# Changing an antibody Fv against the Piwi-like protein 2 PAZ domain

The target is the PAZ domain of human Piwi-like protein 2.

Target sequence (residues named without a prefix): CVLDVMHAIYQQNKEHFQDECTKLLVGNIVITRYNNRTYRIDDVDWNKTPKDSFTMSDGKEITFLEYYSKNYGITVKEEDQPLLIHRPSERQDNHGMLLKGEILLLPELSFMTG

Starting Fv (heavy chain H: and light chain L:, each numbered sequentially): VH: QVQLQESGPGLVKPSETLSLTCTVSGFSDNSYSSHWVRQAPGKGLEWLGVINALGETNYNTPFTSRLTISVDTSKNQFSLKLSSVTAADTAVYYCARFYGPPLAHWGQGTLVTVSS VL: EIVLTQSPDFQSVTPKEKVTITCRASQSVDNYLHWYQQKPDQSPKLLIKHASELMSGIPSRFSGSGSGTDFTLTINSLEAEDAATYYCQQNYGQPLTFGQGTKLEIK

Predicted starting complex, target first:
Amino acid sequence: CVLDVMHAIYQQNKEHFQDECTKLLVGNIVITRYNNRTYRIDDVDWNKTPKDSFTMSDGKEITFLEYYSKNYGITVKEEDQPLLIHRPSERQDNHGMLLKGEILLLPELSFMTG
Amino acid sequence: QVQLQESGPGLVKPSETLSLTCTVSGFSDNSYSSHWVRQAPGKGLEWLGVINALGETNYNTPFTSRLTISVDTSKNQFSLKLSSVTAADTAVYYCARFYGPPLAHWGQGTLVTVSS
Amino acid sequence: EIVLTQSPDFQSVTPKEKVTITCRASQSVDNYLHWYQQKPDQSPKLLIKHASELMSGIPSRFSGSGSGTDFTLTINSLEAEDAATYYCQQNYGQPLTFGQGTKLEIK
């Protein structure tokens, strides 16, 4: 998984760890097997972890840890990993509203294609 | 204690749409994914699809063109529509939810027969 | 799609004997493999989660083992009430899939 790649980079180059991860990962396609989808990695959020929350469709907050447990039955093992960012293209709906959002992914649950 | 109950017509004509509703009681947390599973008479279990807490759906490959799963959080219900049914769609239909473990809570099941 | 293949399809067993049912996955599912019991005209019941974790209220004669691709459900001393169909199921990846089932009958 991508988390294993990050660990390997850290062992080889602690001083430039974040830059090396960004260079290796950004622009690549990952697959998430739990939902059978693919995403391009656009950035890494070094300041977020699975302990952080996001807003569900009903407006309530949930942590990534709870989300994966409740929705996919997955226990995230590395609670301090950084998050991967995918940015879908912006577009307007039929009412002229801007549709935008970042999708945050866990390196532990993402797999490099290729 | 969570309880799930399927409801809907037990008989559907070929080429029409099978429509079922699952009512969730005893638990108001909408953060869990909601699933549909079916079992043809004398056969095994077949996962149909899911709707997650973000409203995202994923359908098993044979059903991607015919299946719609939706949720009504205000009524604690989620629903199944399967279009263009044939006799091969005759089965017991179960709704199920995760609760810590995968698919720990199941409805009692409802038989839907596709026949003229 | 991850295919789960159970063995045997059917087994007739004398009470008090040990029963072993296997499940083989077409690719690794880590420990995201679960076992269900289904009696006639009933919903499936979760027995064991994550390969080996016995669910609350399930008799200790049931146990599970394995990881990756090869998994086993064991009933150490069969009781008459254990006559049922048993399914393995994975949630490592969607679509979720079940094994074809193993029917146990009492001799």

All structures and binding outcomes here are computed predictions, not measurements.

## Variant 1: H:F98M and L:Q94M

Do H:F98M and L:Q94M push affinity up or down?

Prediction: Neither direction, it seems. H:M98 lies against target N71, Y72 and G73, as the phenylalanine does. L:M94 keeps the backbone hydrogen bond with R33 and the packing against Y34, N35 and Y72. Flexible methionine apparently fills both roles, and the starting design remains the running best.

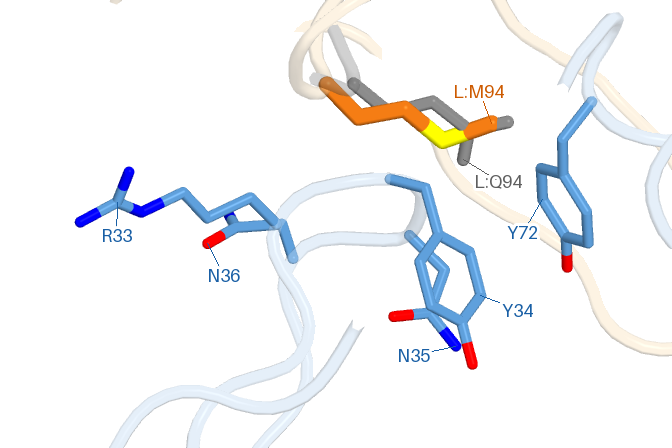
L:Q94M beside target R33, Y34, N35 and Y72, with the old side chain gray, the new one orange and the target's residues blue. The close-ups each come from a single predicted structure, whose polar contacts are dashed; the description keeps to bonds found in a majority of the models.

## Variant 2: H:N52R, H:N58D, H:P101Q and L:Q94M

Should I expect these four changes to boost binding?

Prediction: Yes, a boost is likely. H:R52 gives up asparagine's hydrogen bond to Y67, keeps the one to Y72, and adds Y72 packing and a bond to the N71 backbone. H:D58 trades a hydrogen bond to the N35 backbone for a salt bridge with R37. H:Q101, like the proline, makes no lasting contact, and L:M94 lets go of Y72. The two new charged residues plausibly help, though neither is tested alone. All four changes enter the running best.

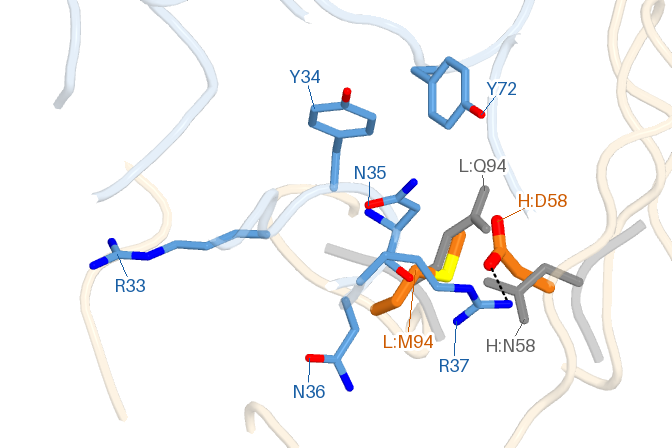
L:Q94M and H:N58D with target R33 through R37 and Y72.

## Variant 3: H:A53H and H:Y99T

Are H:A53H and H:Y99T likely to hurt the interaction?

Prediction: Yes, they likely hurt it badly. The variant has no reliable modelled placement, so its contacts are unknown. H:A53 sits against Y67, its backbone hydrogen-bonded to Y67 and N71, whereas H:Y99 has no regular partner. Crowding by histidine is a reasonable guess.

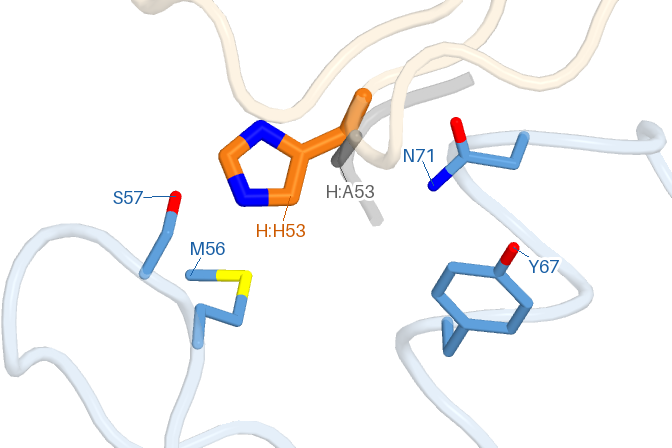
H:A53H with target M56, S57, Y67 and N71.

## Variant 4: H:A53P and L:M55V

Compared with the running best, does the H:A53P and L:M55V version bind better?

Prediction: No, modelled binding declines sharply, and the complex is uncertain. Proline restricts the backbone and lacks an amide hydrogen, which could disrupt the bonds H:A53 makes to Y67 and N71. L:M55 has no stable target contact, although an indirect effect is possible.

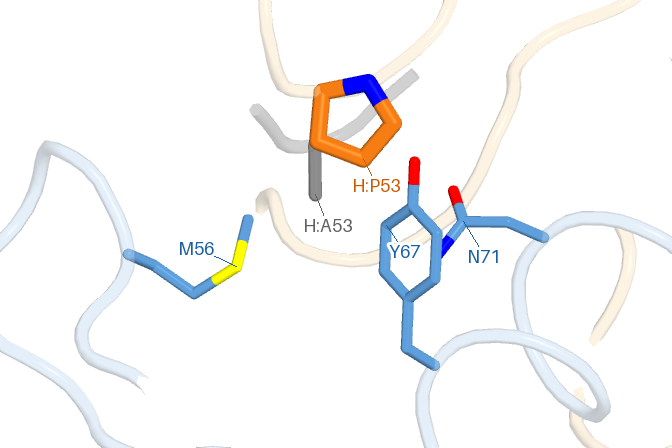
H:A53P with target M56, Y67 and N71.

## Variant 5: H:Y32Q and H:E56Y

Which way do H:Y32Q and H:E56Y move affinity?

Prediction: Far down, with no dependable binding geometry. In the running best, H:Y32 rests against K70, while H:E56 hydrogen-bonds to Y67 and Y72 and packs against both and G96. A carboxylate suits two tyrosine hydroxyls, and a bulky ring may not replace it. Either change could be responsible.

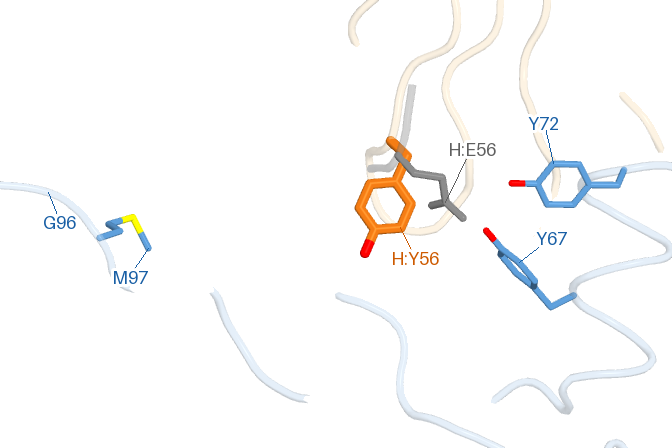
H:E56Y with target Y67, Y72, G96 and M97.

## Variant 6: H:E56V, H:Y99S, L:N91Q and L:Y92D

Should I expect this combination to strengthen binding?

Prediction: No, expect a steep decline. The new contacts cannot be read with confidence. Valine cannot reproduce the side-chain hydrogen bonds of H:E56. Also at risk are the L:N91 bond to the Y72 backbone and the packing and hydrogen bond between L:Y92 and R33.

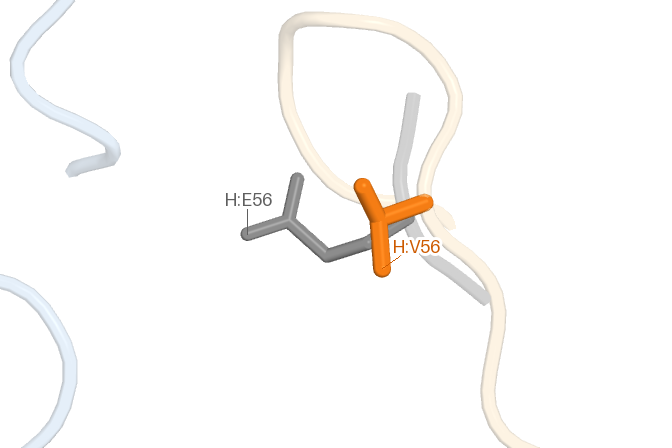
H:E56V with the old binder overlaid on the new pose and no target residue near enough to draw.

## Variant 7: H:D29Q, H:S31G, H:Y32E and L:G93E

Is this set likely to harm the interaction?

Prediction: Yes, probably severely, and no trustworthy arrangement emerges. Three side chains that hold K70 are replaced together: H:D29 provides a salt bridge, H:S31 a hydrogen bond and H:Y32 packing. L:G93 only grazes R33 and Y34, so dismantling the lysine's surroundings seems the likelier cause.

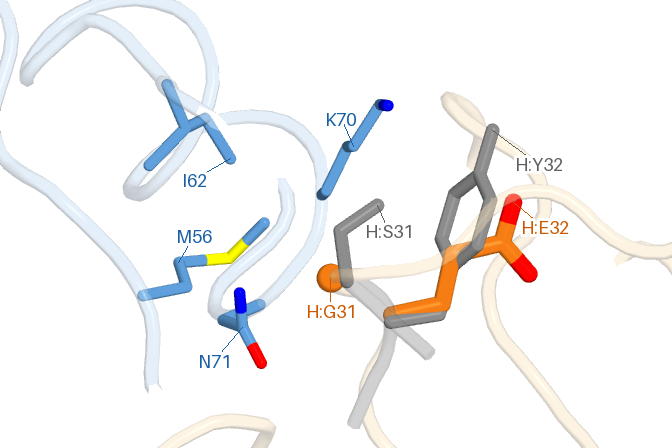
H:S31G and H:Y32E with target M56, I62, K70 and N71.

## Variant 8: H:Y99D and L:M94L

Do H:Y99D and L:M94L improve on the running best?

Prediction: No, computed binding is on a par. Neither residue at H:99 engages the target steadily. L:L94 preserves methionine's contacts with R33, Y34 and N35, as suits a similar hydrophobic residue, and adds a backbone bond to N36. Elsewhere, H:T57 gains bonds to target N94 while H:D29 loses its salt bridge. Neither change is kept.

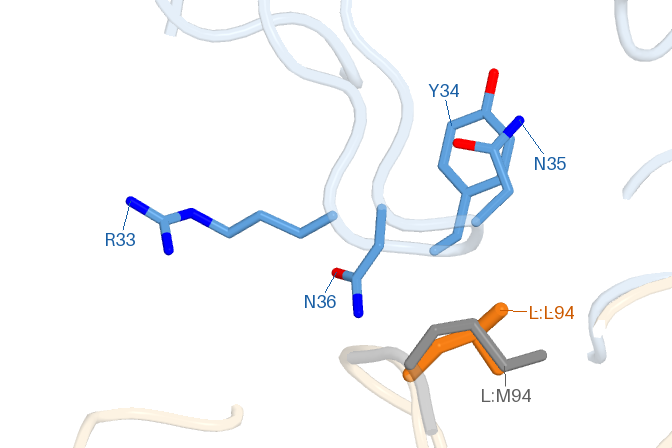
L:M94L with target R33, Y34, N35 and N36.

## Variant 9: H:F98M and H:Y99G

Do H:F98M and H:Y99G send affinity up or down?

Prediction: Up. In the running best, H:F98 no longer makes steady contact, whereas H:M98 settles against Y72 and G73. H:99 stays out of contact. Since H:F98M also appears in variant 1 without a gain, it may need glycine's flexibility or the changes adopted since. Both changes join the running best.

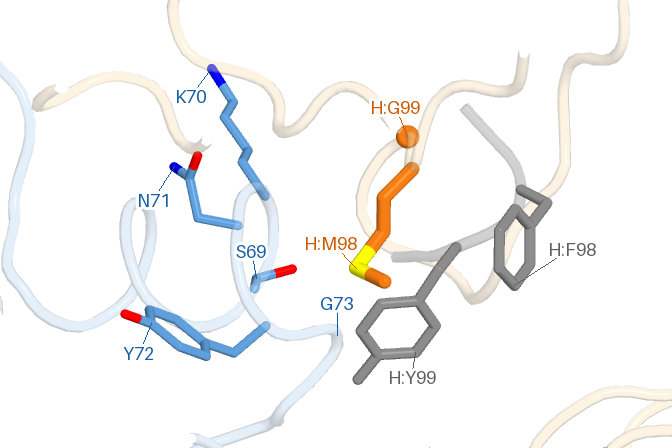
H:F98M and H:Y99G with target S69 through G73, the old binder overlaid on the new pose.

## Variant 10: H:A53H and L:Y32L

Should I expect a boost from H:A53H and L:Y32L?

Prediction: No, expect a large decline. H:H53 reaches target M56 and D58 but loses alanine's contacts with Y67. H:S31 loses its hydrogen bond to K70, and H:S33 and H:R52 each lose one to N71. L:L32 meets I74 just as the tyrosine does, suggesting that histidine dislodges the heavy-chain loops.

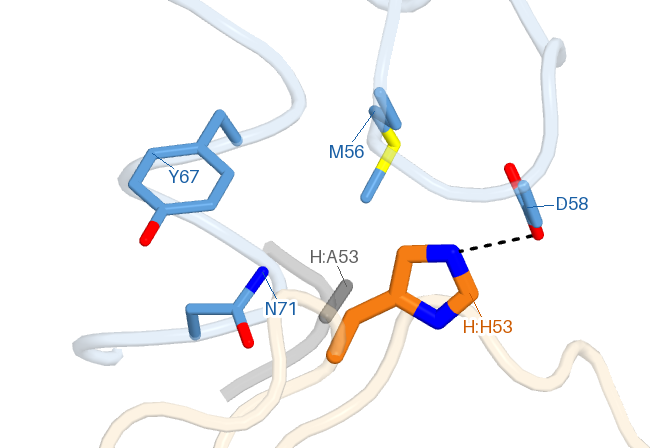
H:A53H with target M56, D58, Y67 and N71.

## Variant 11: H:Y32E, H:D58E, L:G93D and L:M94T

Are these changes likely to weaken the interaction?

Prediction: Yes, likely by a lot. H:E58 keeps its charge but loses the R37 salt bridge, so length may matter. L:T94 only brushes Y34, losing the R33 backbone bond and N35 packing. H:E32 still lies against K70, and L:93 still just skims R33.

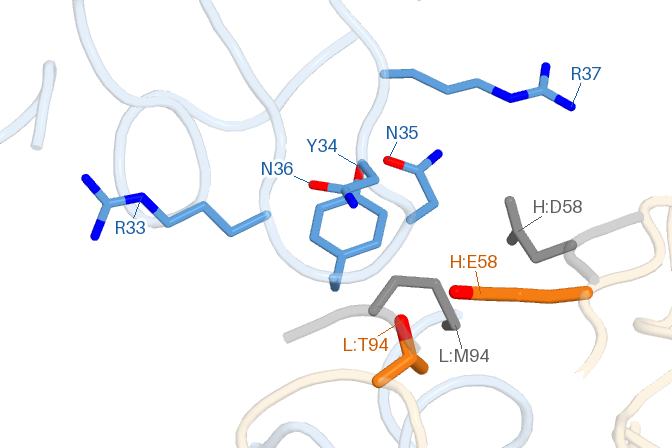
L:M94T and H:D58E with target R33 through R37.

## Variant 12: H:A53Y and L:Y32L

Does the H:A53Y and L:Y32L version bind better than the running best?

Prediction: No, modelled binding declines. H:Y53 adds M56 packing and hydrogen bonds to S57 but loses the backbone bond to Y67. L:L32 has only a glancing contact with I74, and the bonds from H:R52 to Y72 and L:M94 to R33 disappear. Bulk at H:53 again seems to gain contacts at the expense of existing ones.

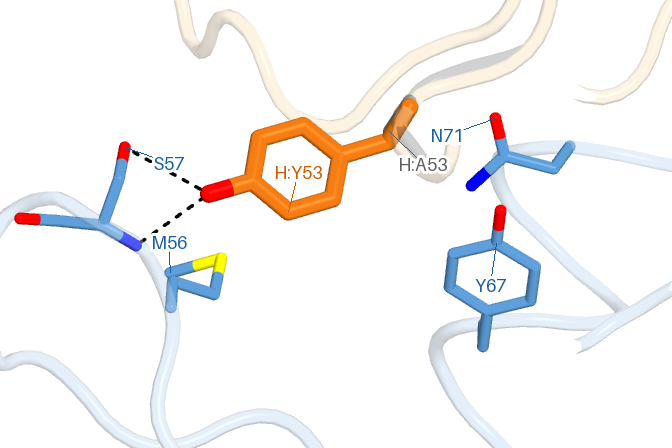
H:A53Y with target M56, S57, Y67 and N71.

## Variant 13: H:R52T, H:D58N, H:G100D and L:M94Y

Does this group push affinity up or down?

Prediction: Down. H:T52 retains only N71 packing, and neutral H:N58 swaps the R37 salt bridge for a bond to the N35 backbone. H:D100 loses glycine's backbone bond to S69. L:Y94 gains Y72 and N36 contacts but loses R33. The cost cannot be assigned to one change.

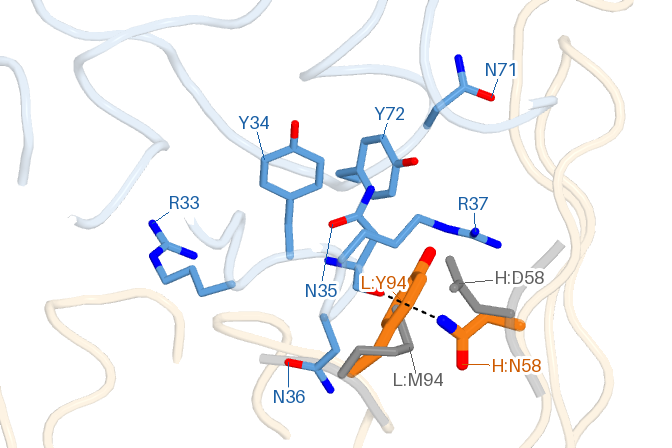
L:M94Y and H:D58N with target R33 through R37, N71 and Y72.

## Variant 14: H:R52P, H:D58N, L:M55V and L:N91L

Should I expect tighter binding from these four?

Prediction: No, expect a decline. H:P52 loses arginine's hydrogen bonds, and H:N58 offers R37 a hydrogen bond in place of a salt bridge. Nonpolar L:L91 loses asparagine's bonds to the Y72 and G73 backbone, while L:55 remains uninvolved. The lost polar contacts probably add up.

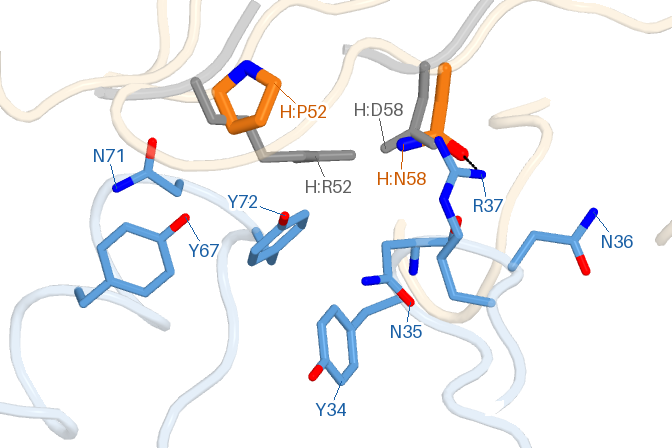
H:R52P and H:D58N with target N35, R37, Y67, N71 and Y72.

## Variant 15: H:N30S, H:R52P, H:G100D and L:N91Q

Is this combination likely to hurt binding?

Prediction: Yes, it likely does. H:S30 gains a hydrogen bond to target D58, but H:P52 keeps only N71 packing, H:D100 loses S69, and the longer L:Q91 scarcely meets Y72 and G73. As with every replacement of H:R52, H:A53 loses Y67, hinting that arginine helps position the loop.

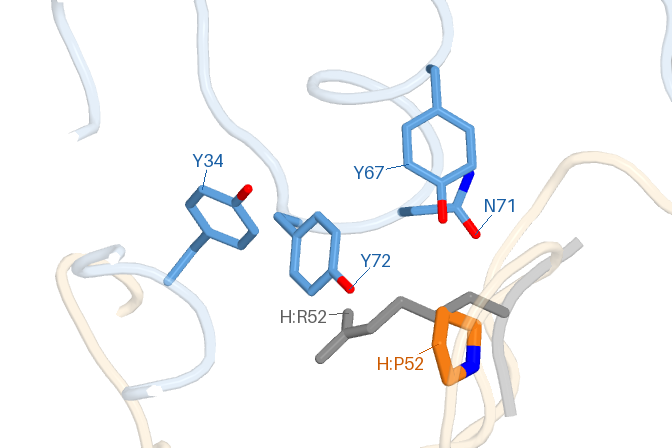
H:R52P with target Y34, Y67, N71 and Y72.

## Variant 16: H:G100S and L:G93W

Compared with the running best, do H:G100S and L:G93W improve binding?

Prediction: Yes, computed binding improves slightly. L:W93 packs against R33, which glycine hardly reaches, while H:S100 loses the backbone bond to S69. An aromatic ring suits arginine's flat, charged group and may outweigh that loss. Both changes are kept.

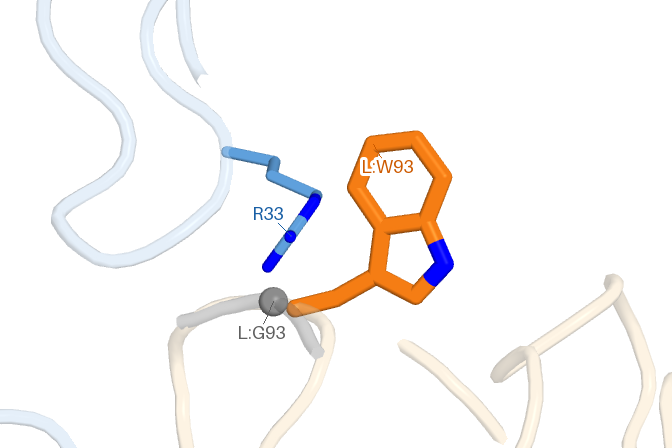
L:G93W with target R33.

## What the predictions favor

Variant 16 is the overall best, predicted to bind far better than the start, with a confidently modelled interface. It carries H:N52R, H:N58D, H:F98M, H:Y99G, H:G100S, H:P101Q, L:G93W and L:Q94M.

Final sequence: VH: QVQLQESGPGLVKPSETLSLTCTVSGFSDNSYSSHWVRQAPGKGLEWLGVIRALGETDYNTPFTSRLTISVDTSKNQFSLKLSSVTAADTAVYYCARMGSQPLAHWGQGTLVTVSS VL: EIVLTQSPDFQSVTPKEKVTITCRASQSVDNYLHWYQQKPDQSPKLLIKHASELMSGIPSRFSGSGSGTDFTLTINSLEAEDAATYYCQQNYWMPLTFGQGTKLEIK

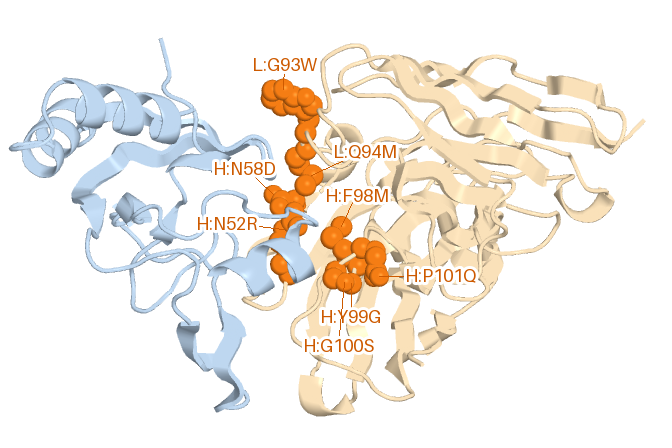
The final complex, target pale blue and binder pale orange, with side chains that differ from the start as orange spheres.

Because changes always come in groups, individual preferences are inferred. Around target Y67 through I74, the predictions favor a polar network: acidic H:D29, hydroxyl-bearing H:S31 and aromatic H:Y32 around K70, H:S33 against N71, long H:R52 across N71 and Y72, acidic H:E56 at the two tyrosines, and the short amide of L:N91 at the Y72 backbone. H:L54, H:M98 and L:Y32 supply hydrophobic packing.

Along target R33 through R37, they favor aromatics at L:92 and L:93, methionine or leucine at L:94, and aspartate at H:58 to pair with R37.

They argue against bulk or proline at H:53, replacing H:R52 or H:E56, stripping away the partners of K70, and lengthening or neutralizing H:D58. New contacts at the edge do not appear to repay lost hydrogen bonds at the center.